Engineer: The target is holo-ACP synthase from Pseudomonas aeruginosa.

Target sequence: MPESIIKGHGLDIVDVDEFATLFSGEKITFLSRYFTEKELSATPNDQRRFSRLAGRFAAKEATLKALMTAWGDGVSFTDVEILNHSTGAPWVRLHRKLDALAKDKGISEFHISISHTEKLAVASSIAISAS

Starting nanobody, numbered sequentially along the chain: QVQLQESGGGLVQAGDSLRLSCTTSGSSYRILEVGWFRQAPGEEREFGASIILDGRTDYADSVKGRFTISRDNAKNTVYLQMNSLKAEDTAVYYCAAAALTGDGRPGGYNYWGQGTQVTVSS

Modelled complex:
Amino acid sequence: MPESIIKGHGLDIVDVDEFATLFSGEKITFLSRYFTEKELSATPNDQRRFSRLAGRFAAKEATLKALMTAWGDGVSFTDVEILNHSTGAPWVRLHRKLDALAKDKGISEFHISISHTEKLAVASSIAISAS
Amino acid sequence: QVQLQESGGGLVQAGDSLRLSCTTSGSSYRILEVGWFRQAPGEEREFGASIILDGRTDYADSVKGRFTISRDNAKNTVYLQMNSLKAEDTAVYYCAAAALTGDGRPGGYNYWGQGTQVTVSS
Repeated sequence: MPESIIKGHGLDIVDVDEFATLFSGEKITFLSRYFTEKELSATPNDQRRFSRLAGRFAAKEATLKALMTAWGDGVSFTDVEILNHSTGAPWVRLHRKLDALAKDKGISEFHISISHTEKLAVASSIAISAS
Repeated sequence: QVQLQESGGGLVQAGDSLRLSCTTSGSSYRILEVGWFRQAPGEEREFGASIILDGRTDYADSVKGRFTISRDNAKNTVYLQMNSLKAEDTAVYYCAAAALTGDGRPGGYNYWGQGTQVTVSS
């Protein structure tokens, strides 16, 4: 087994109802500001939609924390894409500046975990280098 | 809690420029979006411009090309540069924030400033 080194860890928690109110009724805030079309199409439009989206949002935040960087200056919410394997397990794809940053830090993968209730969404992201 | 303070309002002539500032302060909150809204007497409050945490912006059609929203993270300040002002731009201008605070407070833009008067005479 190749030895893996933890390069960073991020954790985030999001109030689901509070998160959902960003998108209720008003066209001022759009889901597309925070999620790619692929992320949105993969999320069923049912009663649990906003708990799932809050979980993905928490995963984006956790991943940014694991990279020890911040939003802005060419780093957008859609540059952290939270996708699912066919098994349903989440994984992260980075784009543009964040992808380059992760490579410069020697990070080869992220291990993420997402959990949520009706009220809270939590995500963890561990940045790992493969030697 | 998040507090927002507008400044930079005043009386100007049509064709002039004016820059509004919105300074945010308060305890540990995540501010995701800051927007400028305006309300003329007897009218409903209308959206003007917004900037999200990652720097992307949006504008109402009525102000596109004349107004520019920007942010200085070091100063916790969002600006609204208003050029080519017209009499119909006369309004109270409000800064507002969409923030995640963990207290479940409803309504997208959940924190509002007191407003600053902009008057454009012709």

Analyst: All structures and outcomes here come from computation, not from experimental measurement.

Engineer: True or false: changing the binder's leucine 100 to glutamate, in CDR3, would improve on the starting design.

Analyst: False, it is predicted to bind far worse. Leu100 rests against the target's Glu18 and Phe57, and with glutamate no reliable complex emerges. A negative charge probably sits badly between an acid and an aromatic ring.

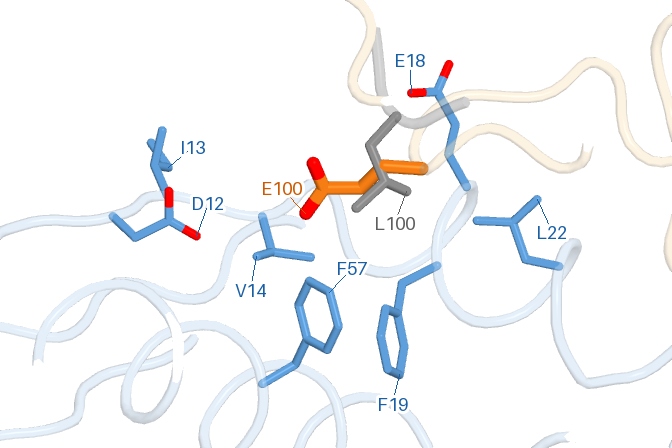
Leucine 100 to glutamate near target Glu18 and Phe57, with the old side chain gray, the new one orange and target residues blue. The close-ups each come from a single predicted structure, whose polar contacts are dashed; a bond that most other predictions lack is treated as absent in the text.

Engineer: Is predicted binding lower or higher after aspartate 54 to leucine, in CDR2?

Analyst: Much lower. Asp54 lies against the target's Ser76 and Phe77 and hydrogen-bonds to the Phe77 backbone. Leucine's side chain cannot make that bond, which may be why the model finds no dependable placement.

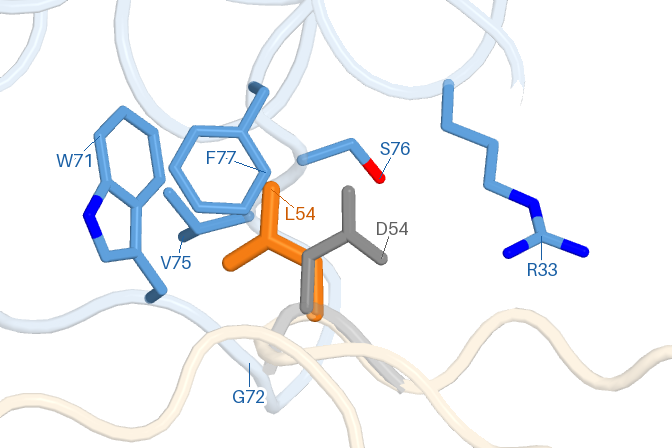
Aspartate 54 to leucine, overlaid on the earlier pose near target Ser76 and Phe77.

Engineer: Is a candidate with leucine 100 to tyrosine and threonine 101 to histidine going to bind worse?

Analyst: Yes, far worse in the prediction. Thr101 hydrogen-bonds to the target's Glu18 through both backbone and side chain, next to where Leu100 packs. The candidate has no trustworthy pose. Two rings may crowd this spot, but neither can be blamed individually.

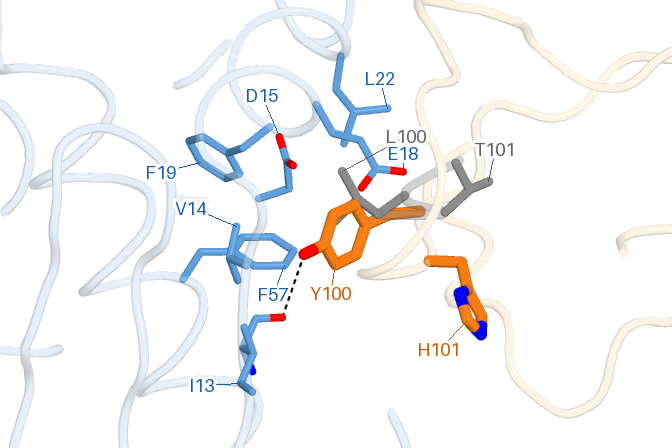
Leucine 100 to tyrosine and threonine 101 to histidine near target Glu18 and Phe57.

Engineer: Are arginine 30 to tryptophan, in CDR1, and proline 106 to leucine, in CDR3, likely to strengthen binding?

Analyst: No, they are predicted to weaken it greatly, leaving the binding mode uncertain. Arg30 forms salt bridges with the target's Asp12 and Glu61 and hydrogen-bonds to its Ile13 backbone, whereas Pro106 only grazes target Thr21. Losing the positive charge is the likelier cause, though it is not tested alone.

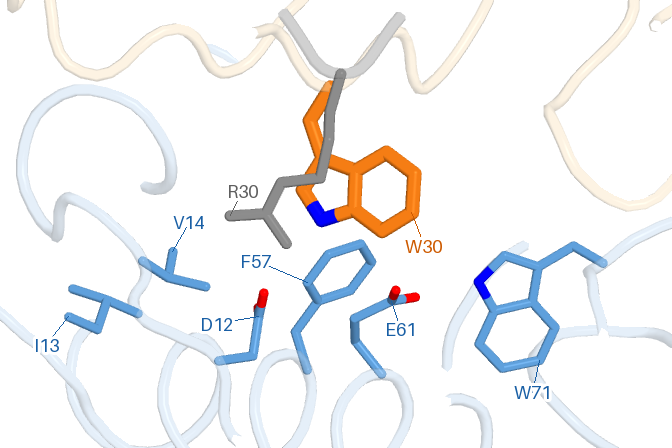
Arginine 30 to tryptophan near target Asp12, Ile13 and Glu61.

Engineer: State whether arginine 56 to tyrosine, in CDR2, with glycine 107 to methionine, in CDR3, is favourable or unfavourable.

Analyst: Unfavourable for predicted binding. Tyr56 still leans on the target's Arg33 but drops the hydrogen bond to its backbone. The binder's Glu33 and Asp58 lose their salt bridges to that arginine, and Leu100 leaves target Phe57. These losses seem to outweigh new contacts from Met107's backbone to target Thr21 and from Leu32 to target Leu22.

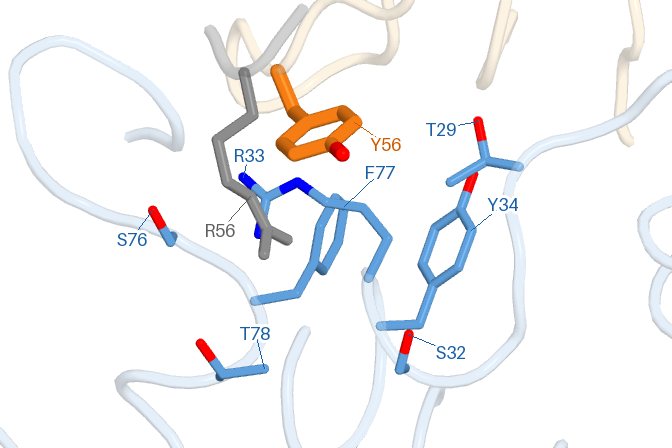
Arginine 56 to tyrosine near target Arg33 and Tyr34.

Engineer: True or false: leucine 32 to glycine, in CDR1, with glycine 108 to aspartate, in CDR3, would outperform the start.

Analyst: False, it is expected to fall far short, with no credible docking. Leu32 touches the target's Phe57, and Gly108 bonds backbone to backbone with target Thr21. One substitution removes a packing side chain and the other adds charge at a close approach, so either could be responsible.

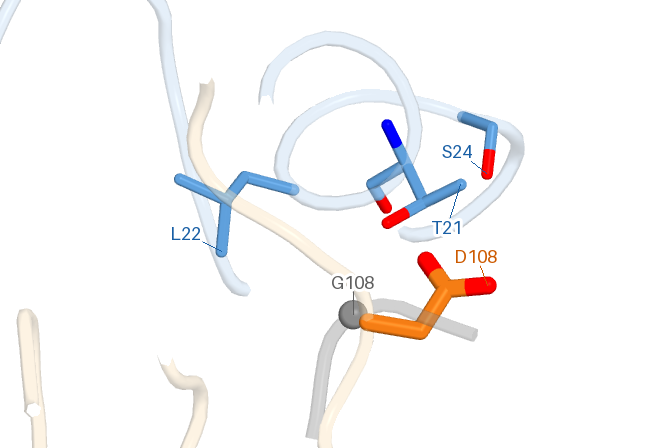
Glycine 108 to aspartate, overlaid on the earlier pose near target Thr21 and Leu22.

Engineer: Is binding lower or higher after serine 50 to aspartate, in CDR2, and glycine 102 to leucine, in CDR3?

Analyst: Higher, as modelled, so this becomes the best design so far. Ser50 hardly reaches the target's Arg33, but Asp50 forms salt bridges with it and with target Lys27, while the binder's Asp58 gives up its bridge to Arg33. Leu102 keeps glycine's backbone bond to target Glu18 and adds packing on the strand at Ile13, Val14 and Asp15. The backbones of binder Asp103 and Gly104 now bond to Glu18 too. Charge pairing and added packing could both contribute.

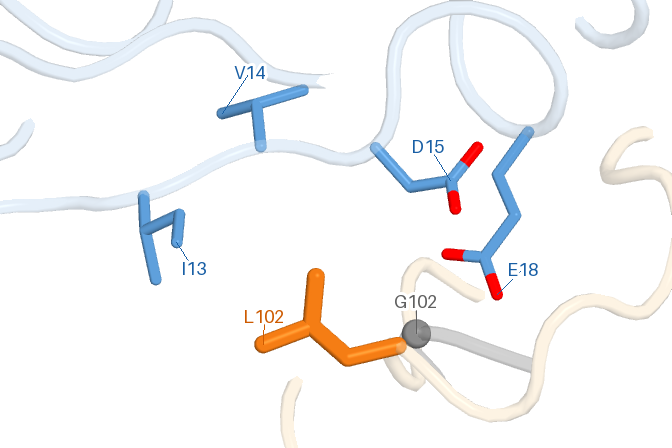
Glycine 102 to leucine near target Ile13, Val14, Asp15 and Glu18.

Engineer: On that design, is glycine 107 to aspartate going to bind worse?

Analyst: Yes, the prediction is worse. Gly107's backbone here bonds to the target's Thr21, while Asp107 holds no lasting contact. In the binder's framework, Phe37 and Phe47 also lose target Lys27, and Arg45 loses its salt bridge to target Glu26. A side chain here may shift how the nanobody sits.

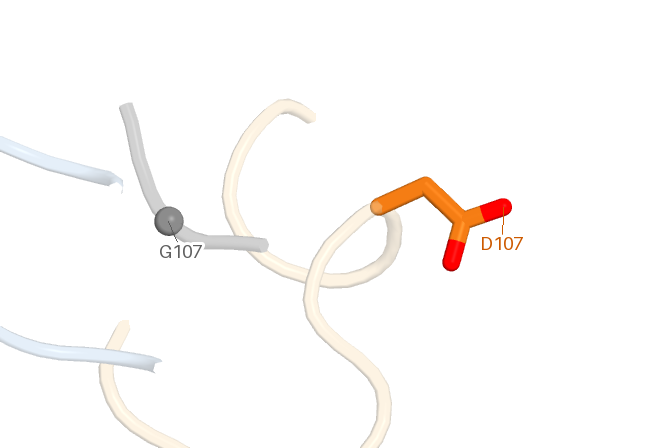
Glycine 107 to aspartate, with the old binder overlaid on the new pose and no target residue near enough to draw.

Engineer: Is arginine 56 to glutamine likely to strengthen binding?

Analyst: Yes, a gain is predicted, and this is now the best design so far. Gln56 preserves both the packing on the target's Arg33 and the bond to its backbone, and binder Ile52 gains contact with target Tyr34 and Phe77. Glutamine plausibly helps by keeping the hydrogen bond without putting one positive charge beside another.

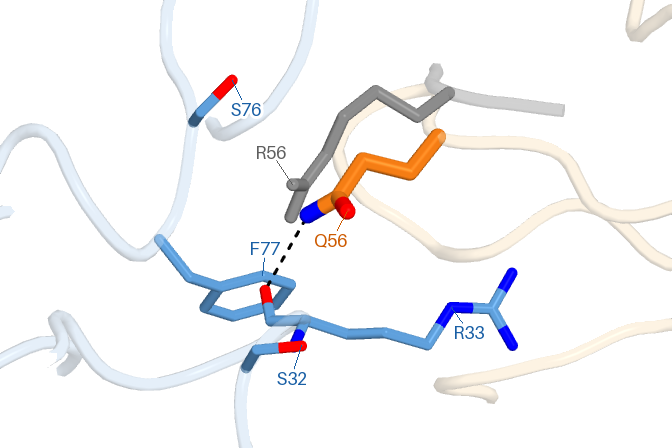
Arginine 56 to glutamine near target Arg33 and Phe77.

Engineer: State whether leucine 100 to phenylalanine with leucine 102 to phenylalanine is favourable or unfavourable.

Analyst: Neither; the computed effect is about neutral, so the leucines stay. Phe100 adds the target's Val14, Phe19 and Leu22 to leucine's contacts, and Phe102 trades Val14 for target Leu120. Binder Arg30 stops packing on target Glu61. The rings apparently fit, but broader contact brings no clear benefit.

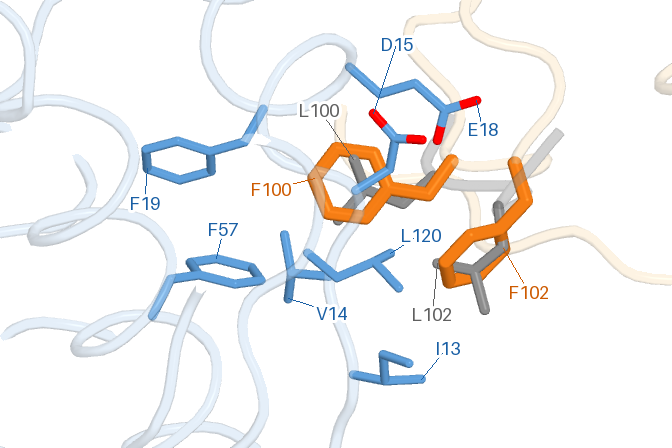
Leucines 100 and 102 to phenylalanine near target Val14, Phe19, Phe57 and Leu120.

Engineer: True or false: glutamate 33 to threonine, in CDR1, with glutamine 56 to leucine would outperform the best design so far.

Analyst: False, it is predicted to underperform. The binder's Glu33 hydrogen-bonds to the target's Thr29 and Tyr34, while the shorter threonine just brushes Tyr34. Leu56 still packs on target Arg33 and bonds to it through its own backbone, but loses glutamine's bond to the arginine's backbone. Either change may account for the decline.

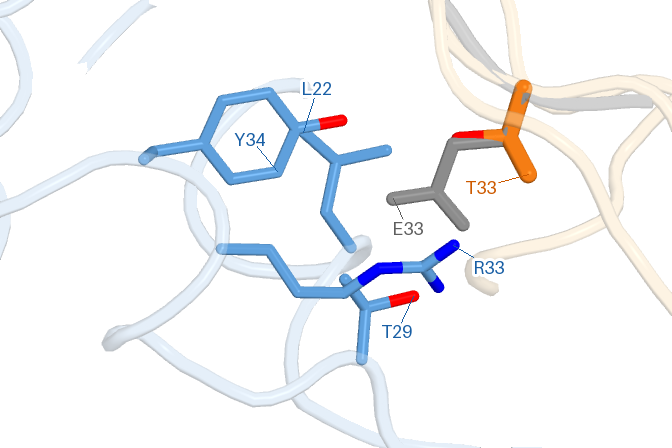
Glutamate 33 to threonine near target Thr29 and Tyr34.

Engineer: Is binding lower or higher after leucine 102 to arginine and glycine 107 to threonine?

Analyst: Far lower, by the prediction. Arg102 keeps no stable contact, losing leucine's hold on the target's Ile13 to Asp15 and its backbone bond to Glu18. Thr107 only skims target Glu18 and Thr21, without glycine's hydrogen bond. Nearby acids do not seem enough to make arginine fit, although threonine may share the blame.

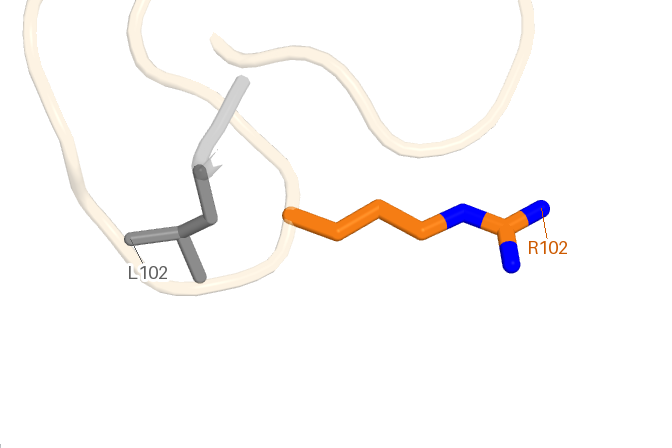
Leucine 102 to arginine, with the old binder overlaid on the new pose and no target residue near enough to draw.

Engineer: Is leucine 100 to glutamate with leucine 102 to glutamate going to bind worse?

Analyst: Yes, much worse in the model, which cannot place it reliably. Both leucines cover nonpolar groups beside the target's Asp15 and Glu18, so glutamates probably sacrifice packing and add repulsion. That agrees with the earlier result for Glu100 alone.

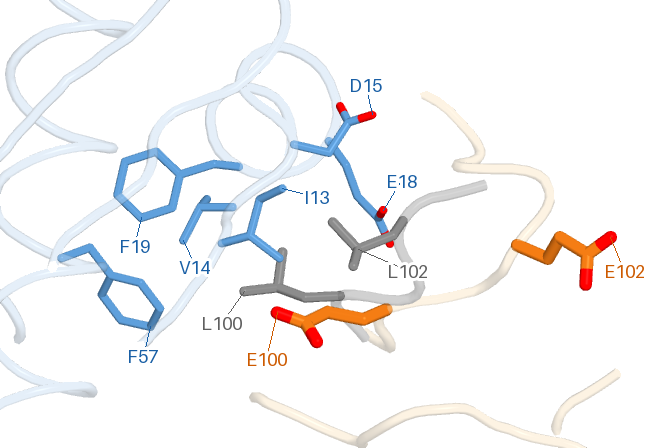
Leucines 100 and 102 to glutamate near target Val14, Asp15, Glu18 and Phe57.

Engineer: Are leucine 32 to isoleucine and proline 106 to glycine likely to strengthen binding?

Analyst: Yes, stronger binding is predicted, making this the best design so far. Ile32 packs on the target's Tyr34 instead of Phe57. Pro106 scarcely meets target Glu18, whereas Gly106 bonds to it through the backbone, perhaps because glycine has the amide hydrogen that proline lacks. Binder Asp54 gains a bond to target Ser76, while Asp103 and Gly107 lose their backbone bonds to the target. The credit belongs to the pair.

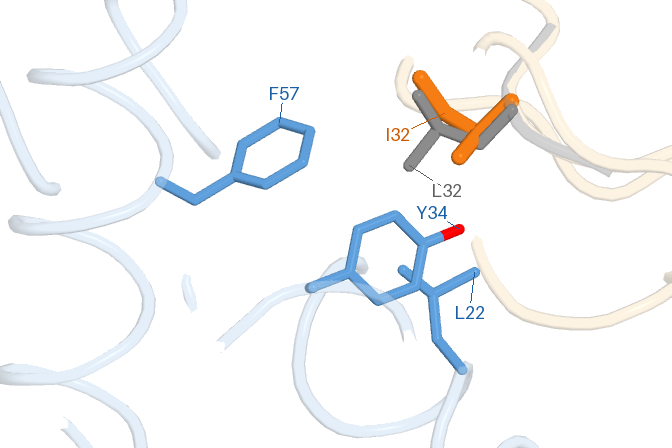
Leucine 32 to isoleucine near target Leu22, Tyr34 and Phe57.

Engineer: State whether threonine 57 to tryptophan, in CDR2, with tyrosine 109 to arginine, in CDR3, is favourable or unfavourable.

Analyst: Strongly unfavourable, as computed. Position 57 makes only glancing contact with the target's Arg33 either way. Tyr109 lies against target Lys27, but Arg109 abandons it and merely grazes Thr21 and Leu22. Binder Phe37 also loses target Glu26, and new CDR1 contacts do not appear to compensate. Repulsion from the lysine is plausible, though tryptophan may matter too.

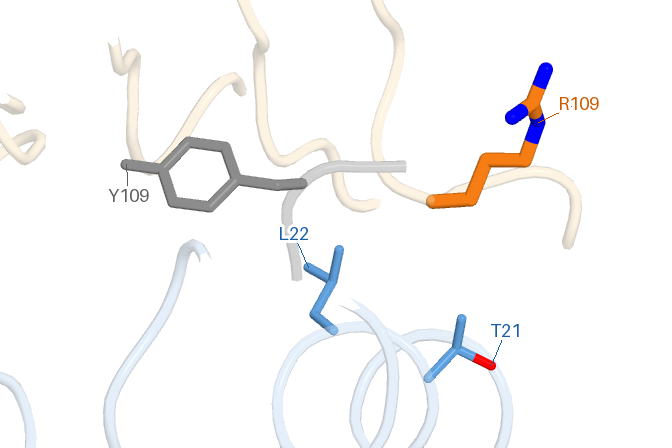
Tyrosine 109 to arginine, with the old binder overlaid on the new pose near target Thr21 and Leu22.

Engineer: True or false: glutamate 33 to leucine would outperform the best design so far.

Analyst: False, the two are predicted to roughly tie, so glutamate stays. Leu33 exchanges hydrogen bonds to the target's Thr29 and Tyr34 for packing on its Ile28. Binder Tyr109 also reaches Ile28, while Phe37 loses target Glu26 and Lys27. Those hydrogen bonds seem replaceable, so their loss alone may not explain the earlier threonine candidate.

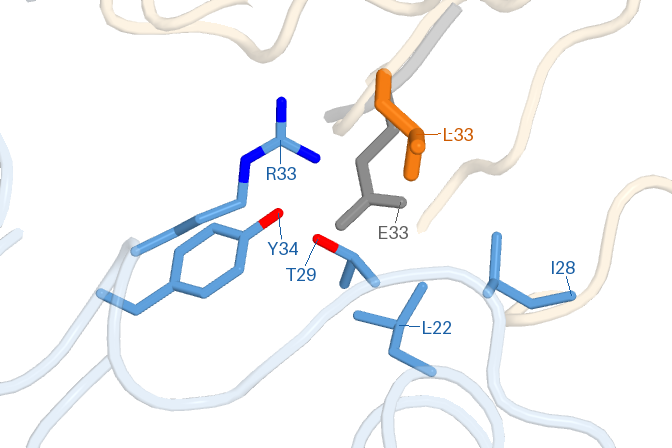
Glutamate 33 to leucine near target Ile28, Thr29 and Tyr34.

Engineer: Which design is best overall, and what does this target want?

Analyst: The best carries Ile32, Asp50, Gln56, Leu102 and Gly106. It has a confidently modelled interface and is predicted to bind far better than the start.

Final sequence: QVQLQESGGGLVQAGDSLRLSCTTSGSSYRIIEVGWFRQAPGEEREFGADIILDGQTDYADSVKGRFTISRDNAKNTVYLQMNSLKAEDTAVYYCAAAALTLDGRGGGYNYWGQGTQVTVSS

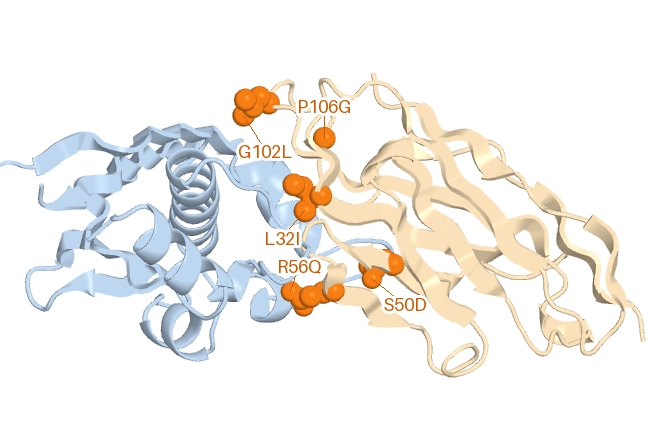
The whole final complex, with the target pale blue, the binder pale orange and side chains that differ from the start as orange spheres.

Analyst: The predictions favor matched charges: binder Arg30 against the target's Asp12 and Glu61, and binder Asp50 against its Lys27 and Arg33. In CDR2, they favor aspartate at 54 for the target's Ser76 and Phe77, and neutral, hydrogen-bonding glutamine at 56 beside target Arg33.

CDR3 does best with nonpolar side chains at 100 and 102, leucine or phenylalanine, over the target's Phe57 and Ile13 to Asp15. Thr101 and a glycine-rich backbone supply hydrogen bonds to target Glu18 and Thr21. Binder Ile32 packs on target Tyr34, Tyr109 and the framework cover target Glu26 and Lys27, and binder position 33 tolerates glutamate or leucine.

The predictions argue against charge at 100 or 102, leucine at 54, side chains at 107 or 108, and replacing Arg30 or Tyr109, though several of these warnings rest on paired substitutions.